Side-chain swaps in a nanobody against a Rhizobiaceae DUF3562 protein

The starting design was a nanobody set against a largely helical surface of a DUF3562 domain-containing protein from Rhizobiaceae. All structures and binding effects here came from computation rather than measurement.

Target: MPLEIDMTSDSFDKMVRFLVDDQAVSNDDIRAAIDELDEDLLTARYRSAPVPFERFRLRKVLRAVALERGVGCQSSNSG

Starting nanobody: QVQLVESGGGLVRTGGSLRLSCAASGSSSDLYIFKWYRQAPGLQREWIATILIGNDVIYASSVEGRFTGSRENEETVYLYLNNLEPEDTAVYYCEVFNLSTGASYWGQGTQVTVSS

Modelled complex:
């Protein structure tokens, strides 16, 4: 794994808050972004391909945004 | 303090392409989120894309597939406008959001004019 990125839990929370409150980005936009990321991550997993750390971080951010907005998405627990 | 420098606008024919640039300066090494907007005369400002940390981009449905956002580095992003139509004529704005401070800054905008 590469060295830890300088994103703190405070920065994560601020990014989530920014996106939750951003009325320009619709619930449909959030869902589409999550679906695209999930598809990409599943494809990489099936091919045993490396995935950049920031894609996992982005997914966590977008899922938190969707949860706070009440957006339905296929976020099944994979634990 | 962050200062934005936008460039790349201009006049282009229908079906043409442009690359817009937005560069943030001000000696901050904080994490930046960049957003692109546009505003046509008499209309409300429309969000186009958000370039998140790294090179991940979320797009408005109206431009997905035609416009591509990318990050060159922590302080500079691009917006590639492809397959342009007259309805894409607008002033395009860049906004930068500093995740550490919560501050945001706007560029002055760059005019894109698409002729038939």

Numbering runs sequentially along each chain, without an antibody scheme. The binder's I33, F97, L99, L52 and I53 covered a hydrophobic patch formed by the target's M7, M15, F18, L19 and L58. Around it, binder K35 and D56 made salt bridges with target D22 and R55, and framework W47 lay against target A24, V25 and D29. Each trial was compared with the parent, meaning the best design up to then.

With I58V and S100L introduced in trial 1, predicted affinity fell sharply. I58 in CDR2 had grazed target D29, A33 and L62, while S100 in CDR3 had a backbone hydrogen bond to target K14. The variant had no reliable pose, so neither swap could be singled out.

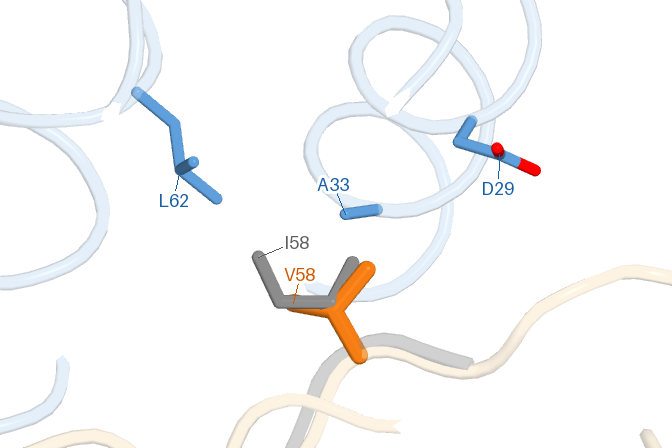
I58V overlaid on the parent's pose near D29, A33 and L62, with the old side chain gray, the new one orange and target residues blue. Dashes in these pictures mark polar contacts in a single prediction; the text follows the consensus of the predictions, so the two can differ.

Following L52P and F97L in trial 2, the complex showed greatly impaired binding in the model and no dependable pose. L52 had rested on target L19 and L58, and F97 on target F18. Both replacements were smaller, so lost hydrophobic packing was a plausible cause.

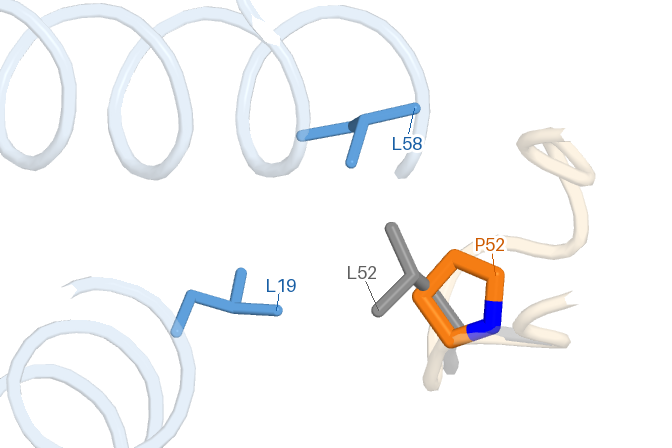
L52P overlaid on the parent's pose near target L19 and L58.

Trial 3, Y59V, gave essentially no change in predicted binding, and the parent stayed. Either side chain only brushed target D29, suggesting that this CDR2 position contributed little, although binder D56 lost its packing against target R55.

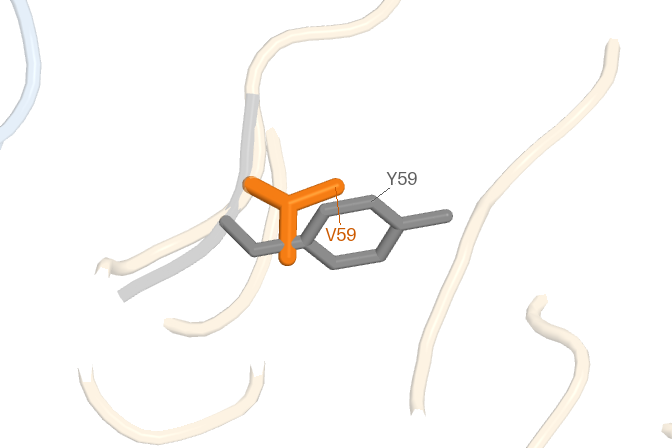
Y59V, with no target residue near enough to draw.

Relative to the parent, L52R and S100R in trial 4 made the modelled interaction far weaker, with no trustworthy pose. Putting a charge where L52 had met the target's leucines was probably costly, but the second arginine, replacing a residue beside target K14, could also have contributed.

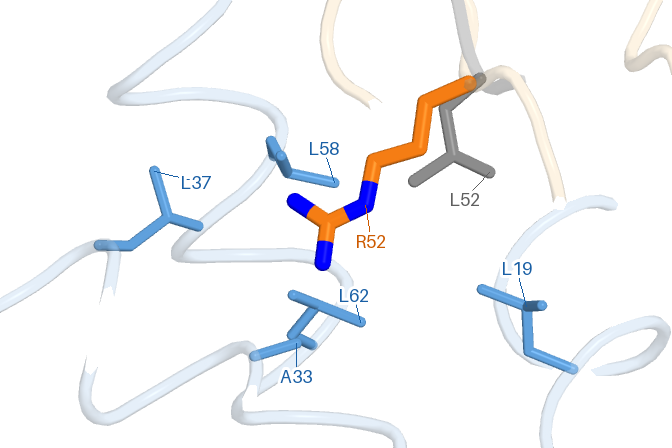
L52R overlaid on the parent's pose near target L19, L58 and L62.

With L52I and I58R in trial 5, the binder was expected to bind much less tightly. Isoleucine changed the branching of the side chain facing target L19 and L58, and arginine brought length and charge near target D29, A33 and L62. No convincing pose emerged to tell their effects apart.

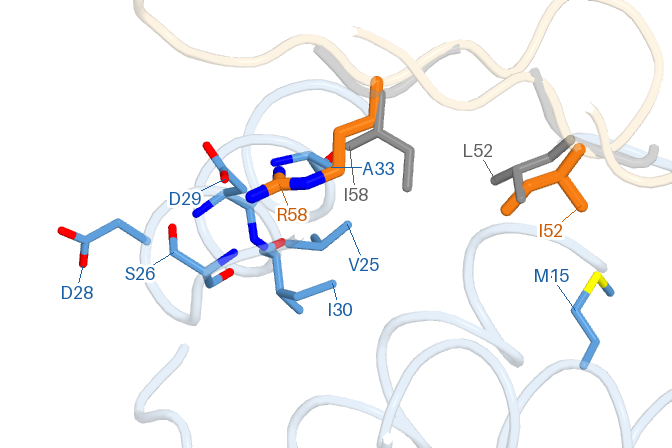
I58R and L52I overlaid on the parent's pose near target M15, V25, D29 and A33.

With I53Y introduced in trial 6, computed affinity held about steady, and the swap was not kept. The tyrosine retained isoleucine's contact with target M15 but exchanged M7 for R57, apparently an even trade.

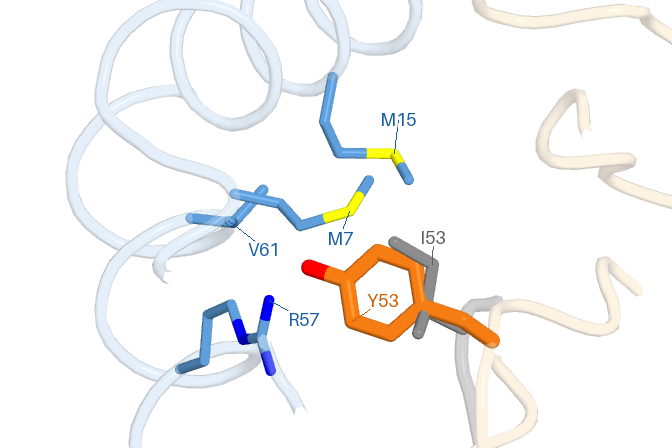
I53Y beside target M7, M15, R57 and V61.

Following I58P in trial 7, predicted binding was severely impaired and the pose became uncertain. I58 had touched target D29, A33 and L62 only lightly, so lost contacts seemed an insufficient explanation. Proline, which restricts the backbone and lacks an amide hydrogen, may have distorted this end of CDR2.

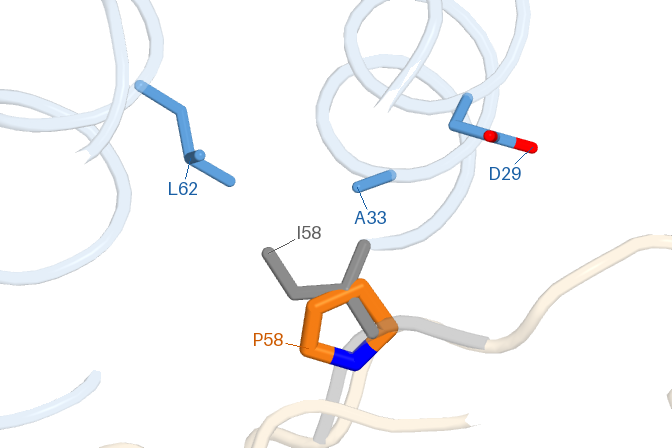
I58P overlaid on the parent's pose near target D29, A33 and L62.

Trial 8, L31F, gave a better predicted binder, which became the parent. Neither side chain at this CDR1 position touched the target consistently, and binder D56 lost its packing on target R55, so the contacts did not explain the gain.

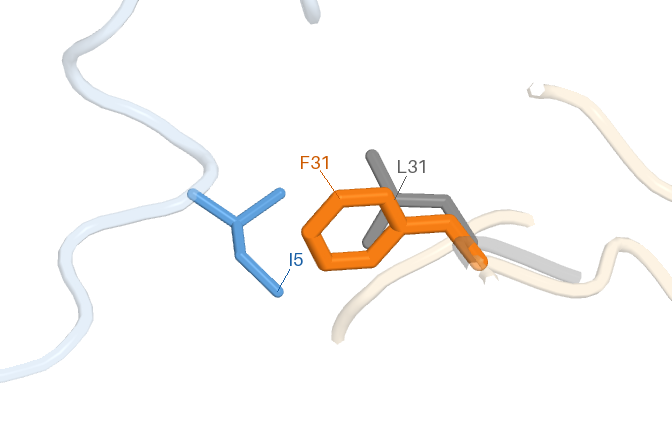
L31F near target I5, with the old binder overlaid on the new pose.

Relative to that parent, F31I and L99A in trial 9 made the computed interaction stronger, and both were carried forward. I31 reached target M7. In CDR3, L99 had lain against target K14 and F18, whereas A99 sat on M15 and made a backbone hydrogen bond to S11.

The pose shifted too. Binder I33, L52 and I53 gained packing on target L19, L58 and R57, respectively. Binder W47 left target D29, and binder E64 moved away from the like-charged target E36. The smaller side chains may have allowed a snugger fit, though neither swap was tested alone.

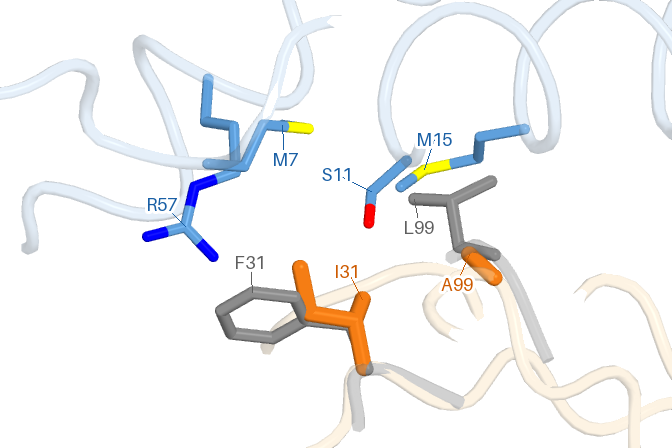
L99A and F31I near target M7, S11, M15 and R57, with the old binder overlaid on the new pose.

With G54A in trial 10, the binder was expected to bind far less tightly. G54 in CDR2 had skimmed target E54, while alanine grazed I5 and R57 in a shifted pose. Despite new contacts elsewhere, binder I31, I33 and L52 lost their packing on target M7, L19 and L58. The loop may have needed glycine's small size or backbone freedom.

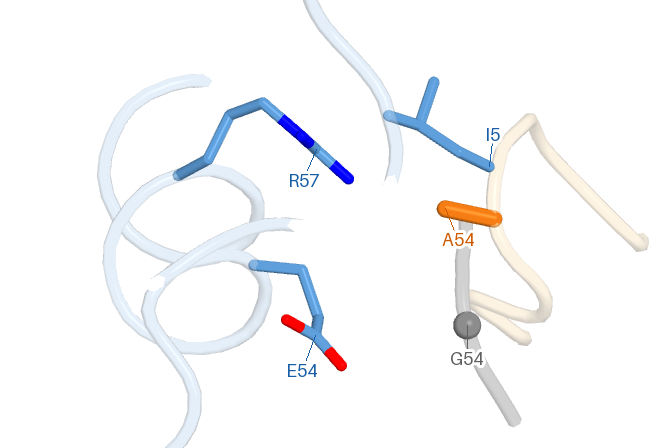
G54A beside target I5, E54 and R57.

With D56Y and I58F introduced in trial 11, predicted affinity rose, and the pair joined the parent. Y56 gave up aspartate's salt bridge with target R55 but kept the contact with L58, added packing on A33 and E36, and hydrogen-bonded to E36. F58 covered target V25, D29 and A33, as I58 had in the parent.

Binder G54 also gained a backbone hydrogen bond to target R55, while I33 lost target L19 and A99 lost its bond to S11. The two rings plausibly covered the helix around target A33 more fully, but their separate contributions were unknown.

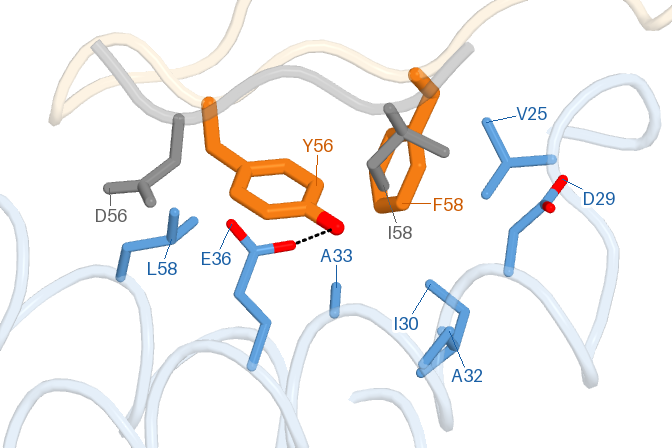
I58F and D56Y against target V25, D29, A33, E36 and L58.

Following G54D and F97Y in trial 12, the complex showed impaired binding in the prediction. D54 replaced glycine's backbone bond to target R55 with a salt bridge and packed on E54, R55 and L58, but this put its negative charge beside target E54. Y97 kept phenylalanine's contacts with target K14 and F18 and added a hydrogen bond to the K14 backbone. The new polar contacts evidently did not produce a net gain.

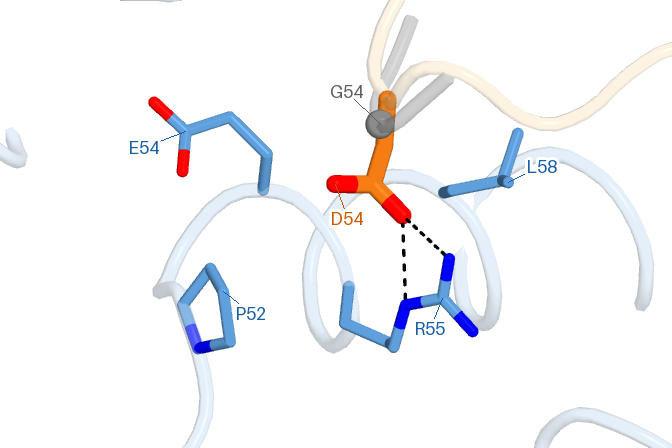
G54D beside target P52, E54, R55 and L58.

Trial 13, F97K and A99F, gave a much worse predicted binder. K97 still touched target F18 but lost K14. F99 spread beyond alanine's contact with target M15 to S11, K14 and F18, with a backbone hydrogen bond to K14. Lysine near the target's own K14, or crowding by the new ring, could have outweighed those additions.

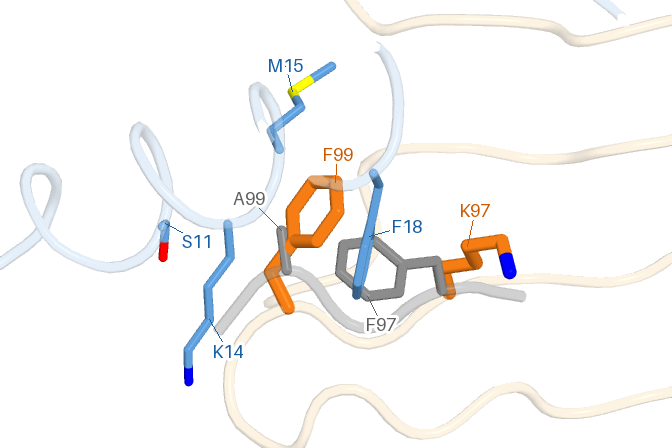
A99F and F97K against target S11, K14, M15 and F18.

Relative to the parent, I53P and A99F in trial 14 made the modelled interaction far weaker. P53 kept target M15 but lost R57 and L58. F99 again reached K14 and F18 as well as M15, while binder I33 lost M15 and F97 lost K14. The ring may have displaced its neighbors, although the proline could also have been responsible.

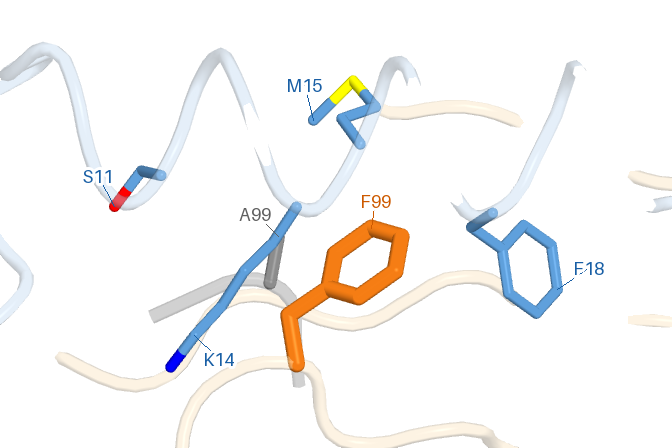
A99F against target S11, K14, M15 and F18.

With I33W in trial 15, the binder was expected to bind much less tightly. The tryptophan in CDR1 kept target M15 and F18 and added L19, but binder I53 lost M15. It was probably too bulky for this part of the patch.

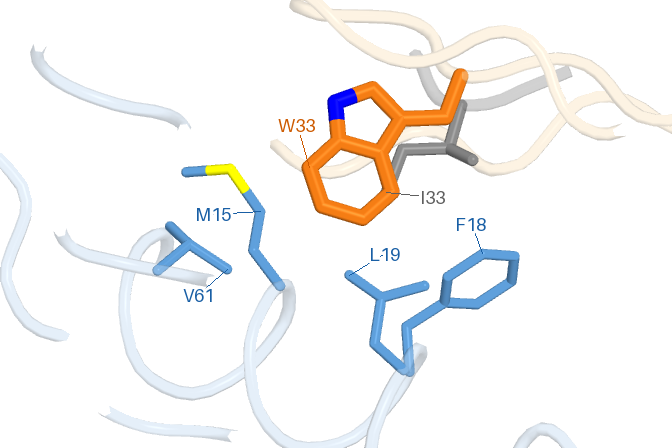
I33W against target M15, F18, L19 and V61.

With G54D introduced alone in trial 16, computed affinity fell. Aspartate packed on target E54 and L58 and again traded the backbone bond to R55 for a salt bridge. This swap was therefore harmful in the model even without F97Y. Since uncharged alanine had also fared badly, losing glycine itself was the likelier common cause.

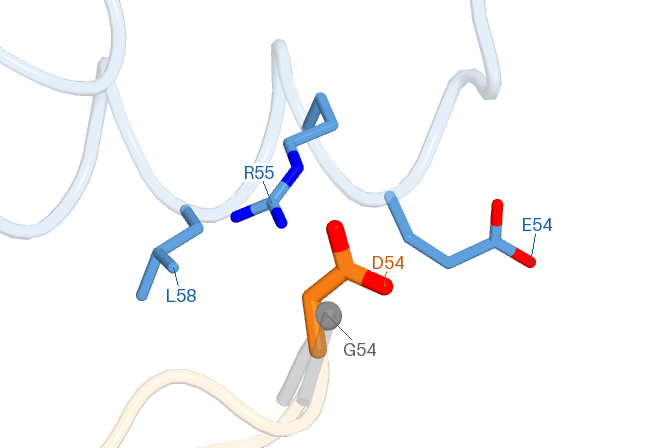
G54D beside target E54, R55 and L58.

The best design overall came from trial 11 and carried L31I, D56Y, I58F and L99A. It was predicted to bind far better than the start, with a confidently modelled interface, although binder E74 sat near the like-charged target E54.

Final nanobody: QVQLVESGGGLVRTGGSLRLSCAASGSSSDIYIFKWYRQAPGLQREWIATILIGNYVFYASSVEGRFTGSRENEETVYLYLNNLEPEDTAVYYCEVFNASTGASYWGQGTQVTVSS

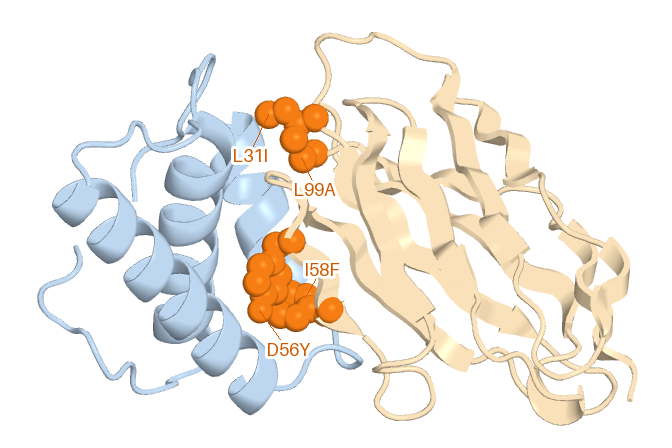
The final complex, with the target pale blue, the binder pale orange and side chains changed from the start as orange spheres.

For this target, the predictions favor well-fitted hydrophobic side chains over its M15, F18, L19 and L58: binder I33, L52, I53 and F97, with tyrosine tolerated at 53 in the starting design and a small alanine at 99. At the edges, they retain binder K35 paired with target D22 and W47 on target A24. They favor aromatic Y56 and F58 around target A33, with the tyrosine bonding to E36, and glycine at binder 54, whose backbone meets target R55.

They argue against tryptophan at binder 33, proline at 58, and alanine or aspartate at 54. Replacing L52, lysine at 97, proline at 53 and phenylalanine at 99 also looked unfavorable, though only in paired swaps. Extra contacts often came at a neighbor's expense, so the predictions favor fit over sheer bulk.